# Design review: a 92-residue minibinder against a Bacteroides S24/S26 family peptidase

The target was an S24/S26 family peptidase from Bacteroides, and the sequence shown may be one domain of it. The site posed a mixed chemical problem. Much of it was greasy: leucines, a valine and a methionine on helices, beside a strand rich in nonpolar residues. Charged groups sat among them, acidic on one helix and basic on the strand and a nearby loop. A binder had to cover the nonpolar surface without burying polar groups unpaired, and to answer the charges with opposite ones.

Whether a substitution helped or hurt binding is a computed judgment, taken from how a structure prediction model scored the interface; the poses are predicted too, and nothing here was measured.

Target sequence: MTERVILSNDLLLSEVALMLSEGCTVTLLAKGSSMFPFIIGGCDRVVLQKTDCIQVGDIVLAYLTGRSYVLHRIYRIADDDIILMGDGNVSEIERCRRENICGKVLRIMHSGKHIECSSLKERCKVRIWMALLPFRKYILGVCRYWYK

Starting binder sequence: QKRKILPFDFNGPFIVELEGEDARKMLARLLESGILLNQLEKGWKPFKSKKDSEKFAEAAKKYAETKDEDALDEALKLADESDFISPEESAQ

Backbone model:
């Protein structure tokens, strides 16, 4: 079998983090399912920018020390300690420090439609999704059945 | 349709999409760091066209060795105009 040449995604994302730190806006096509149903892997693009203004409910690109980069939602901020969780996760969380936040998602682009993360409609949907965490296993089951 | 997509679908959750000067800046960073050159030297072919892939590798090497901005422009032009090989095709 011919071995394919592979670039390390972590090295690429470290360069993305540097560009964000320099004030650039970066668009990523999401591939994973950890942010379902808010970001559809393989289909959705997210627009990122570095900002000091982060809050609970924001989706951020973060570096997990000793692991890798994740694009997950902020569930708790306690001074410099941040708890992240994917929207498609039932119980798995990640911890990082504020300095590990590389950028914040400002816009989600789905099928030619742009969703502004700061809009009142989207913020309400996010608040509801987070409040429904105890029932998330069942809700995701229904969502994945209908989304197919 | 005019978005530039660098072929970075490699074992990760994201594909980076950049346009204009940001795409140029990212390409320059990846060439200067040796990330792309290492892959090209191992035989990576980013485009469906073998000719375009060879031209890209030549331009990338010239830029990394001499910092010739025309070579960077050529590499970027190829990335903008050429059809990227799919991950499935490149795995074969």
């Amino acid at each position: 079998m011919t071995e394919r040449v592979i670039l390390s995604n972590d090295l690429l994302l470290s360069e993305v983090a540097l560009m964000l730190s320099e004030g650039c806006t970066v668009t990523l096509l999401a591939k994973g399912s950890s942010m379902f149903p808010f970001i559809i892997g393989g289909c959705d693009r997210v627009v990122l920018q570095k900002t000091d203004c982060i809050q609970v409910g924001d989706i951020v690109l973060a570096y997990l020390t000793g692991r890798s980069y994740v694009l997950h939602r902020i569930y708790r901020i306690a001074d410099d300690d941040i708890i992240l969780m994917g929207d498609g996760n039932v119980s798995e969380i990640e911890r990082c420090r504020r300095e590990n936040i590389c950028g914040k998602v400002l816009r989600i682009m789905h099928s030619g439609k742009h969703i502004e993360c700061s809009s009142l409609k989207e913020r309400c949907k996010v608040r509801i999704w987070m409040a429904l965490l105890p029932f998330r296993k069942y809700i995701l089951g229904v969502c994945r059945y209908w989304y197919k | 349709q005019k978005r530039k997509i660098l072929p970075f679908d490699f074992n990760g959750p994201f594909i980076v999409e950049l346009e204009g000067e940001d795409a140029r800046k990212m390409l320059a960073r990846l060439l200067e760091s040796g990330i792309l050159l290492n892959q090209l030297e191992k035989g990576w072919k980013p485009f469906k066209s073998k000719k375009d892939s060879e031209k890209f590798a030549e331009a990338a090497k010239k830029y990394a060795e001499t910092k010739d901005e025309d070579a960077l422009d050529e590499a970027l032009k190829l990335a903008d105009e050429s059809d990227f090989i799919s991950p499935e095709e490149s795995a074969q």

Each round tested one substitution, or several together, on the incumbent, meaning the best design so far. The starting binder was the first incumbent.

## Round 1: Asp9Glu

The substitution was Asp9Glu, in a loop of the binder ahead of its second strand. Annotation for the binder: Asp9Glu was predicted to make it bind the target no differently. The incumbent stayed as it was. Neither version was placed on the target with any confidence, so there were no contacts to compare. The swap kept the negative charge and lengthened the side chain slightly, a mild change that would fit a flat result.

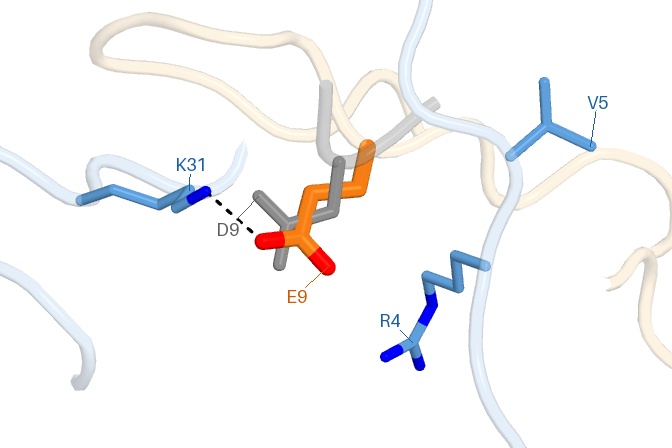
Asp9Glu in close-up, with the old side chain in gray, the new one in orange and the target's Arg4, Val5 and Lys31 in blue. In every panel, a dashed line is a polar contact in that particular model; the text goes by what most predictions agree on, which may be fewer bonds.

## Round 2: Ile15Val

The substitution was Ile15Val, on the binder's strand 2. The predicted verdict on Ile15Val was improved binding, and the design became the new incumbent. The starting binder had lacked a trustworthy pose; this one had one. In it, Val15 paired backbone to backbone with the target's Leu29 through a hydrogen bond, and its side chain rested against the same leucine. Valine is smaller than isoleucine, and the tighter side chain may have been easier to fit beside the target strand.

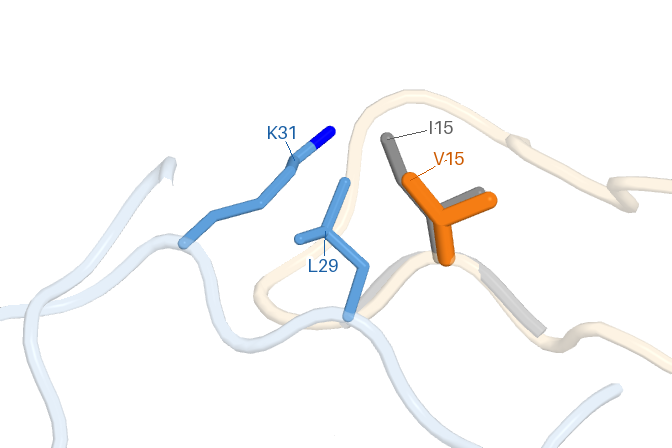
Ile15Val in close-up, with the target's Leu29 and Lys31.

## Round 3: Val16Thr

The substitution was Val16Thr, next along strand 2. Per the model, Val16Thr probably impaired recognition of the target, and by a large margin. The incumbent was kept. Val16 of the binder had been packed against the target's Leu12, Val16 and Leu28, an entirely nonpolar setting. With threonine the predicted pose was no longer reliable. Threonine is close to valine in size but carries a hydroxyl, which probably suited those greasy neighbors poorly.

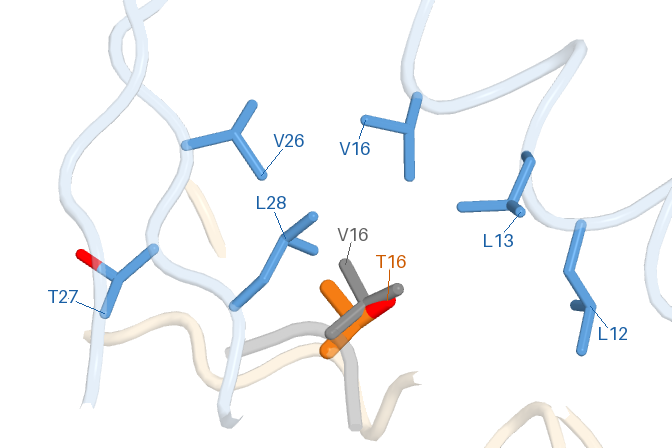
Val16Thr in close-up, with the target's Leu12, Leu13, Val16, Val26, Thr27 and Leu28.

## Round 4: Ile35Val

The substitution was Ile35Val, on the binder's helix 2. Annotation for the binder: Ile35Val was predicted to make it bind the target worse. The incumbent stayed in place. Ile35 had nestled against the target's Leu11, and the valine version gave no dependable pose in which to look for that contact. Both side chains are nonpolar, so the likelier problem was size: valine is shorter and may have covered Leu11 less fully.

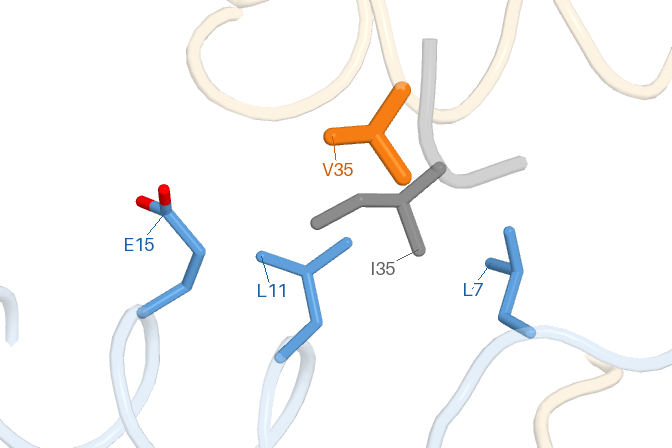
Ile35Val in close-up, with the target's Leu7, Leu11 and Glu15.

## Round 5: Phe14Met

The substitution was Phe14Met, at the strand 2 position just before Val15. The predicted verdict on Phe14Met was sharply reduced binding, and the substitution was not carried forward. Phe14 had lain against the target's Leu13, Leu28 and Leu71. The methionine version could not be placed confidently. Methionine is also nonpolar, so what went missing was the broad, rigid aromatic ring, which may have filled this leucine-lined spot better than a flexible chain.

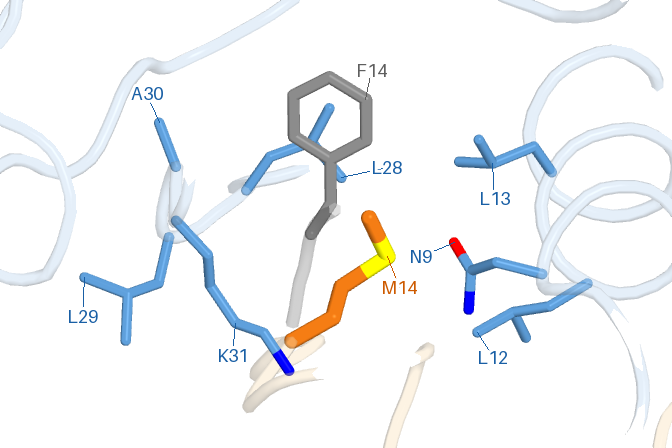
Phe14Met in close-up, the variant laid onto the earlier design's pose, with the target's Asn9, Leu12, Leu13, Leu28, Leu29, Ala30 and Lys31.

## Round 6: Asp9Tyr

The substitution was Asp9Tyr, a second test of the loop position from round 1. Per the model, Asp9Tyr probably impaired recognition of the target. The incumbent was retained. In its pose, Asp9 formed a salt bridge with the target's Lys31; the tyrosine version had no pose firm enough to read. Tyrosine is bulky and uncharged, so it could not have replaced that ionic pairing, which is the probable reason for the loss.

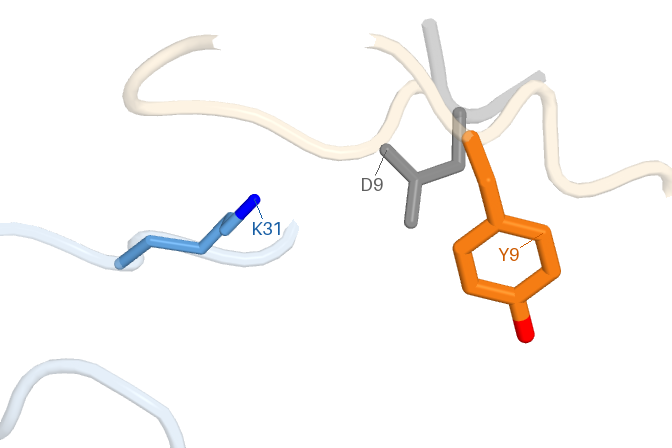
Asp9Tyr in close-up, with the target's Lys31.

## Round 7: Pro13Thr

The substitution was Pro13Thr, in the loop leading into strand 2. Annotation for the binder: Pro13Thr was predicted to make it bind the target worse. The incumbent did not change. Pro13 had touched the target's Asn9 and shared a backbone-to-backbone hydrogen bond with its Lys31. No confident placement came back for threonine. Proline's ring stiffens a loop, and giving up that stiffness may have made the arrangement harder to hold.

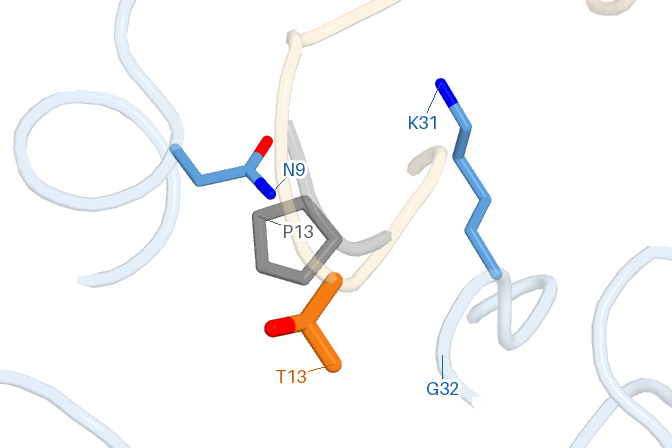
Pro13Thr in close-up, with the target's Asn9, Lys31 and Gly32.

## Round 8: Asn11Asp, Phe14Tyr, Val15Ile and Leu18His

Four substitutions went in together: Asn11Asp in the loop, and Phe14Tyr, Val15Ile and Leu18His on strand 2. Val15Ile restored the starting residue. The predicted verdict on the set was severely reduced binding, and none of it was kept. In the incumbent, Asn11 had met the target's Ile6, Phe14 its Leu13, Leu28 and Leu71, Val15 its Leu29, and Leu18 its Met19 and Val26. The combined variant had no reliable pose. Three of the changes added polarity or charge near nonpolar target residues, a plausible cause, but the round could not separate the four.

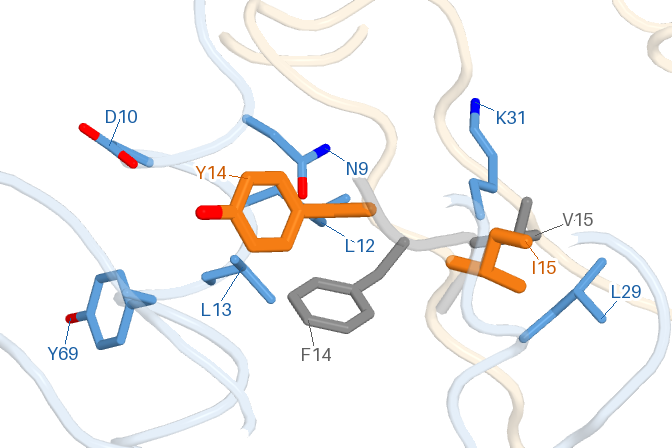
Phe14Tyr and Val15Ile in close-up, the variant laid onto the earlier design's pose, with the target's Asn9, Asp10, Leu12, Leu13, Leu29, Lys31 and Tyr69.

## Round 9: Asn11Gly

The substitution was Asn11Gly, in the same loop. Per the model, Asn11Gly probably enhanced recognition of the target, and the design became the new incumbent. The contact between Asn11 and the target's Ile6 disappeared, leaving Gly11 with only marginal touches to Val5 and Lys31. The gain therefore did not come from added contact here. Perhaps a polar side chain had been a poor companion for Ile6, and removing it cost little.

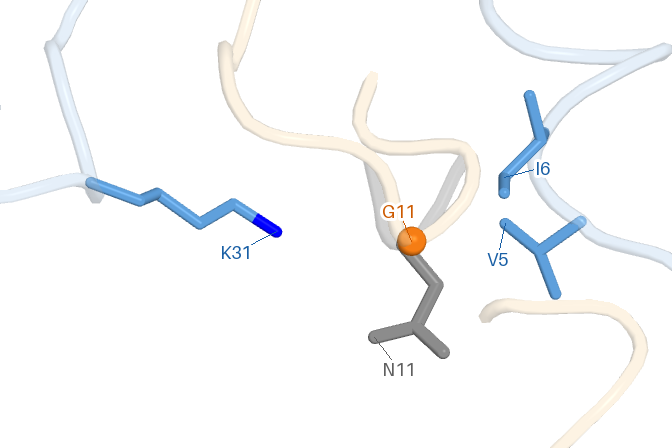
Asn11Gly in close-up, with the target's Val5, Ile6 and Lys31.

## Round 10: Phe10Met, Pro13Asn, Glu17Lys and Ile35Ser

Four substitutions were combined: Phe10Met and Pro13Asn in the loop, Glu17Lys on strand 2 and Ile35Ser on helix 2. Annotation for the binder: the set was predicted to make it bind the target far worse. The incumbent stood. Before the change, Phe10 covered the target's Leu12, Pro13 hydrogen-bonded to Lys31 through the backbone, and Ile35 met Leu11. Glu17 paired with Thr27 through the backbone and formed a salt bridge with Arg45. The variant's pose could not be trusted. Lysine would place positive charge near Arg45, a likely contributor, though its share of the damage is unknown.

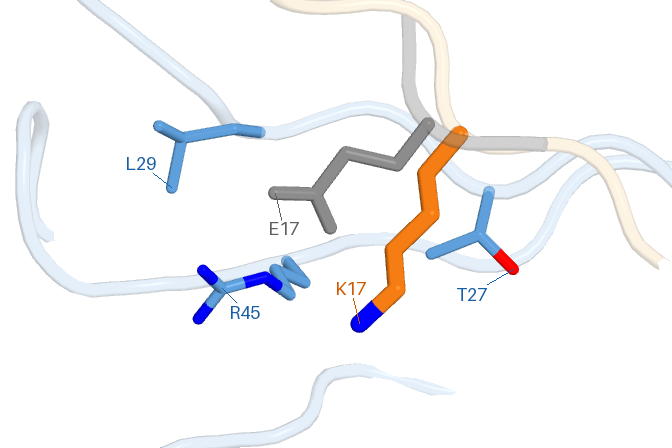
Glu17Lys in close-up, with the target's Thr27, Leu29 and Arg45.

## Round 11: Asp22Asn

The substitution was Asp22Asn, on the binder's helix 1. The predicted verdict on Asp22Asn was essentially unchanged binding, so the incumbent remained. Asp22 had leaned on the target's Met19; Asn22 did the same and also reached Cys24. Elsewhere, the binder's Arg29 lost its contact with Met19. Asp22 had no charged partner on the target, so neutralizing it probably gave up little.

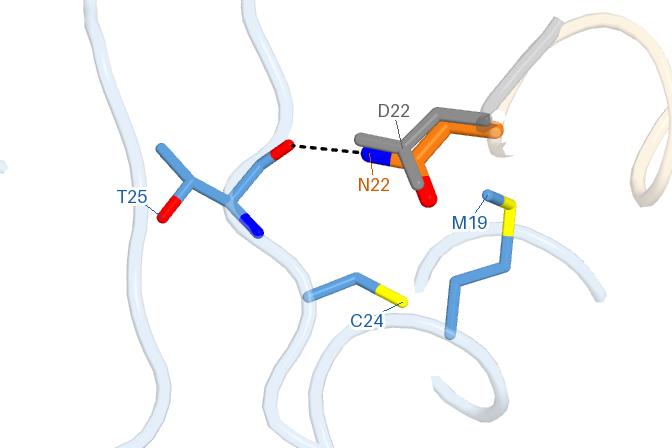
Asp22Asn in close-up, with the target's Met19, Cys24 and Thr25.

## Round 12: Ser82Asn

The substitution was Ser82Asn, in a loop away from the interface. Per the model, Ser82Asn probably enhanced recognition of the target, and it was carried forward in a new incumbent. Neither residue held a steady contact with the target, and the binder's Phe8 even lost its packing against Leu12. The contacts do not explain this gain.

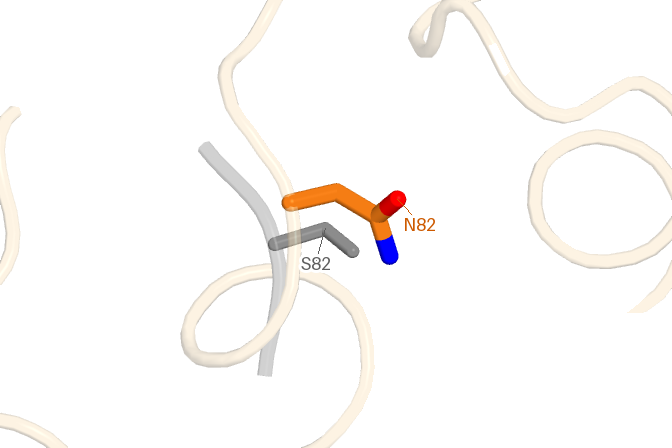
Ser82Asn in close-up, with no target residue close enough to be drawn.

## Round 13: Lys42Asn

The substitution was Lys42Asn, on helix 2. Annotation for the binder: Lys42Asn was predicted to make it bind the target about as well as before. The incumbent was unchanged. Lys42 had made only a glancing contact with the target's Glu3, and Asn42 made no lasting one. With so little interaction at stake, losing the positive charge probably mattered little.

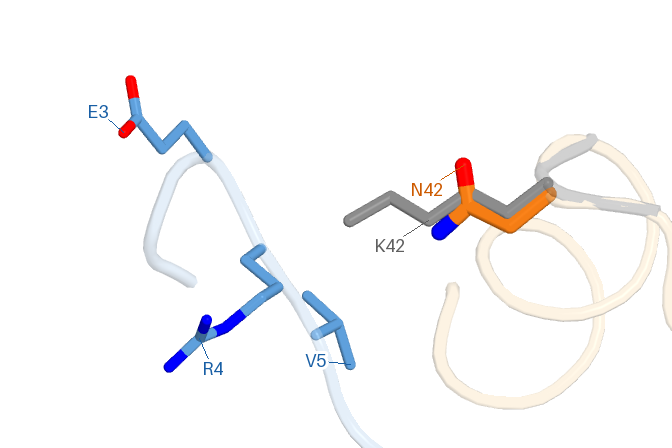
Lys42Asn in close-up, with the target's Glu3, Arg4 and Val5.

## Round 14: Met26Leu

The substitution was Met26Leu, on helix 1. The predicted verdict on Met26Leu was improved binding, and the design took over as incumbent. Met26 had contacted the target's Glu15, Val16 and Met19. Leu26 kept Val16 and Met19 but exchanged Glu15 for Leu12. That gave the nonpolar side chain wholly nonpolar neighbors, a plausible source of the gain.

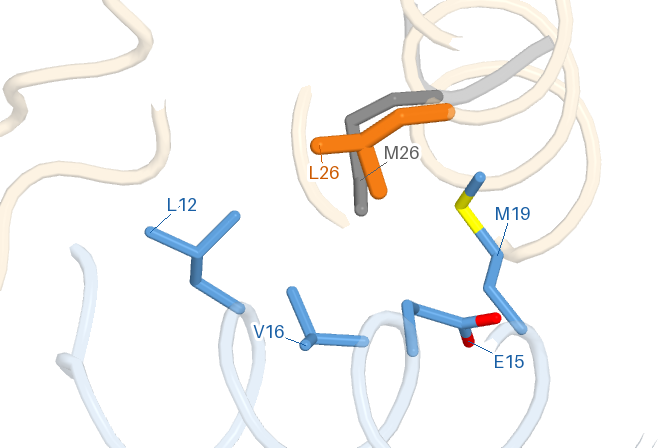
Met26Leu in close-up, with the target's Leu12, Glu15, Val16 and Met19.

## Round 15: Val15Ala, Gln39Ala, Lys42Asn and Trp44Tyr

Four substitutions went in together: Val15Ala on strand 2, Gln39Ala and Lys42Asn on helix 2, and Trp44Tyr in the loop after it. Per the model, the set probably enhanced recognition of the target, and all four were carried into the new incumbent. Ala15 kept both the backbone pairing and the packing with the target's Leu29. Ala39 and Asn42 made only slight contacts. Tyr44 settled against Val5 and Leu7, where Trp44 had held nothing steadily. The binder's Lys25 also gained Met19, and its Leu36 gained Leu7. The new nonpolar contacts may have helped, but no single substitution can claim the result.

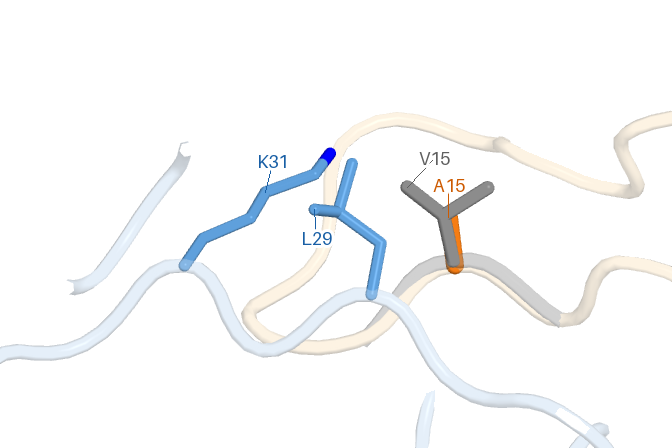
Val15Ala in close-up, with the target's Leu29 and Lys31.

## Round 16: Ala91Gln

The substitution was Ala91Gln, near the end of the binder's helix 5. Annotation for the binder: Ala91Gln was predicted to make it bind the target no differently. The incumbent held. Ala91 had no steady partner, and Gln91 managed only a faint touch on the target's Val5. A longer polar side chain probably had little to gain from a nonpolar neighbor.

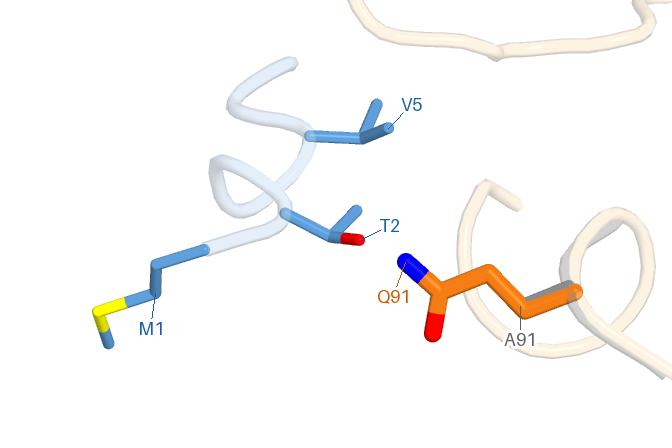
Ala91Gln in close-up, with the target's Met1, Thr2 and Val5.

## Round 17: Leu18His

The substitution was Leu18His, on strand 2, now tested alone. The predicted verdict on Leu18His was greatly reduced binding, and the incumbent was kept. Leu18 had packed against the target's Met19 and Val26; His18 retained only Val26. Nearby, the binder's Glu17 shifted its packing from Thr27 to Leu29, and Leu36 let go of Leu7. Histidine is more polar than leucine and was probably a poorer match for Met19 and Val26.

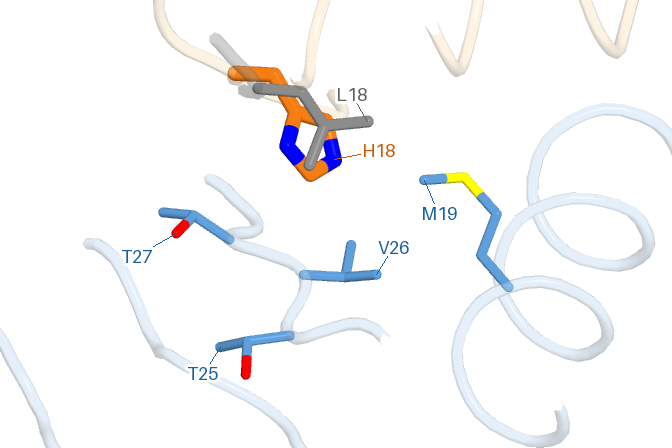
Leu18His in close-up, with the target's Met19, Thr25, Val26 and Thr27.

## Round 18: Arg29Ile

The substitution was Arg29Ile, on helix 1. Per the model, Arg29Ile probably impaired recognition of the target, again by a wide margin, so it was not adopted. Arg29 had formed salt bridges with the target's Glu15 and Glu22 and packed on Met19. Ile29 kept only packing against Glu15. Contacts made by the binder's Leu26, Leu30 and Leu36 with Leu12, Glu15 and Leu7 were lost as well. Isoleucine has no charge to offer two glutamates, the likeliest reason for the drop.

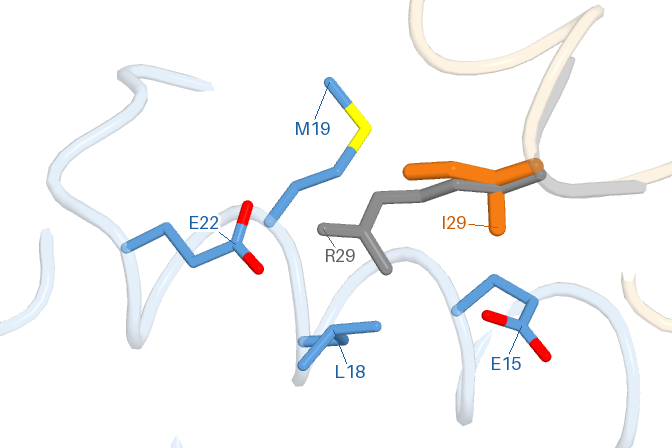
Arg29Ile in close-up, with the target's Glu15, Leu18, Met19 and Glu22.

## The final design

The overall best was the incumbent from round 15, predicted to bind far better than the starting binder and with a confidently modelled interface. It carried Asn11Gly, Ile15Ala, Met26Leu, Gln39Ala, Lys42Asn, Trp44Tyr and Ser82Asn.

Final binder sequence: QKRKILPFDFGGPFAVELEGEDARKLLARLLESGILLNALENGYKPFKSKKDSEKFAEAAKKYAETKDEDALDEALKLADENDFISPEESAQ

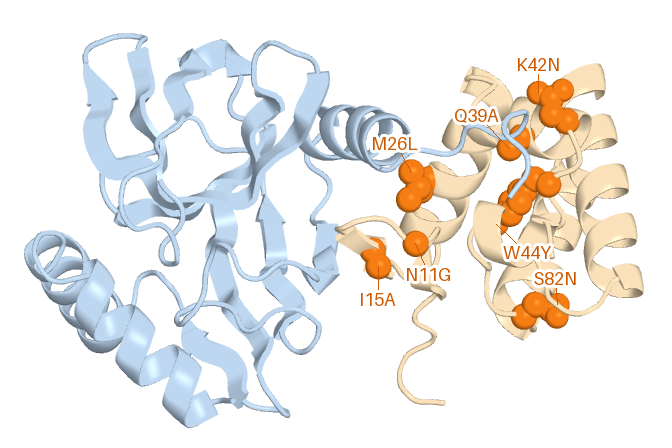
The whole final complex, with the target in pale blue, the binder in pale orange and the side chains that differ from the start as orange spheres.

## What this target wants from a binder

The predictions favor a nonpolar strand 2 laid along the target's strand. Position 14 favored phenylalanine over methionine, position 16 valine over threonine, and position 18 leucine over histidine. Position 15 appeared to want something small: valine outdid isoleucine, and alanine kept the same contacts, though it arrived with other changes.

On the helices, leucine at 26 and isoleucine at 35 suited the greasy patch around the target's Leu11, Leu12 and Met19. Even trimming Ile35 to valine was predicted to cost binding.

Charge mattered where it had a partner. The predictions favor an acid at position 9 facing Lys31 and arginine at 29 facing Glu15 and Glu22. Glutamate at 17, opposite Arg45, looks worth keeping, but it was altered only within a group. In the loop, proline at 13 and glycine at 11 were preferred.

What to avoid is polarity against the leucines, and removing a charge that has a partner. Positions 22, 42 and 91 tolerated the single changes tried. Ser82Asn remains a predicted gain without a visible cause, and a reminder that contacts do not account for everything.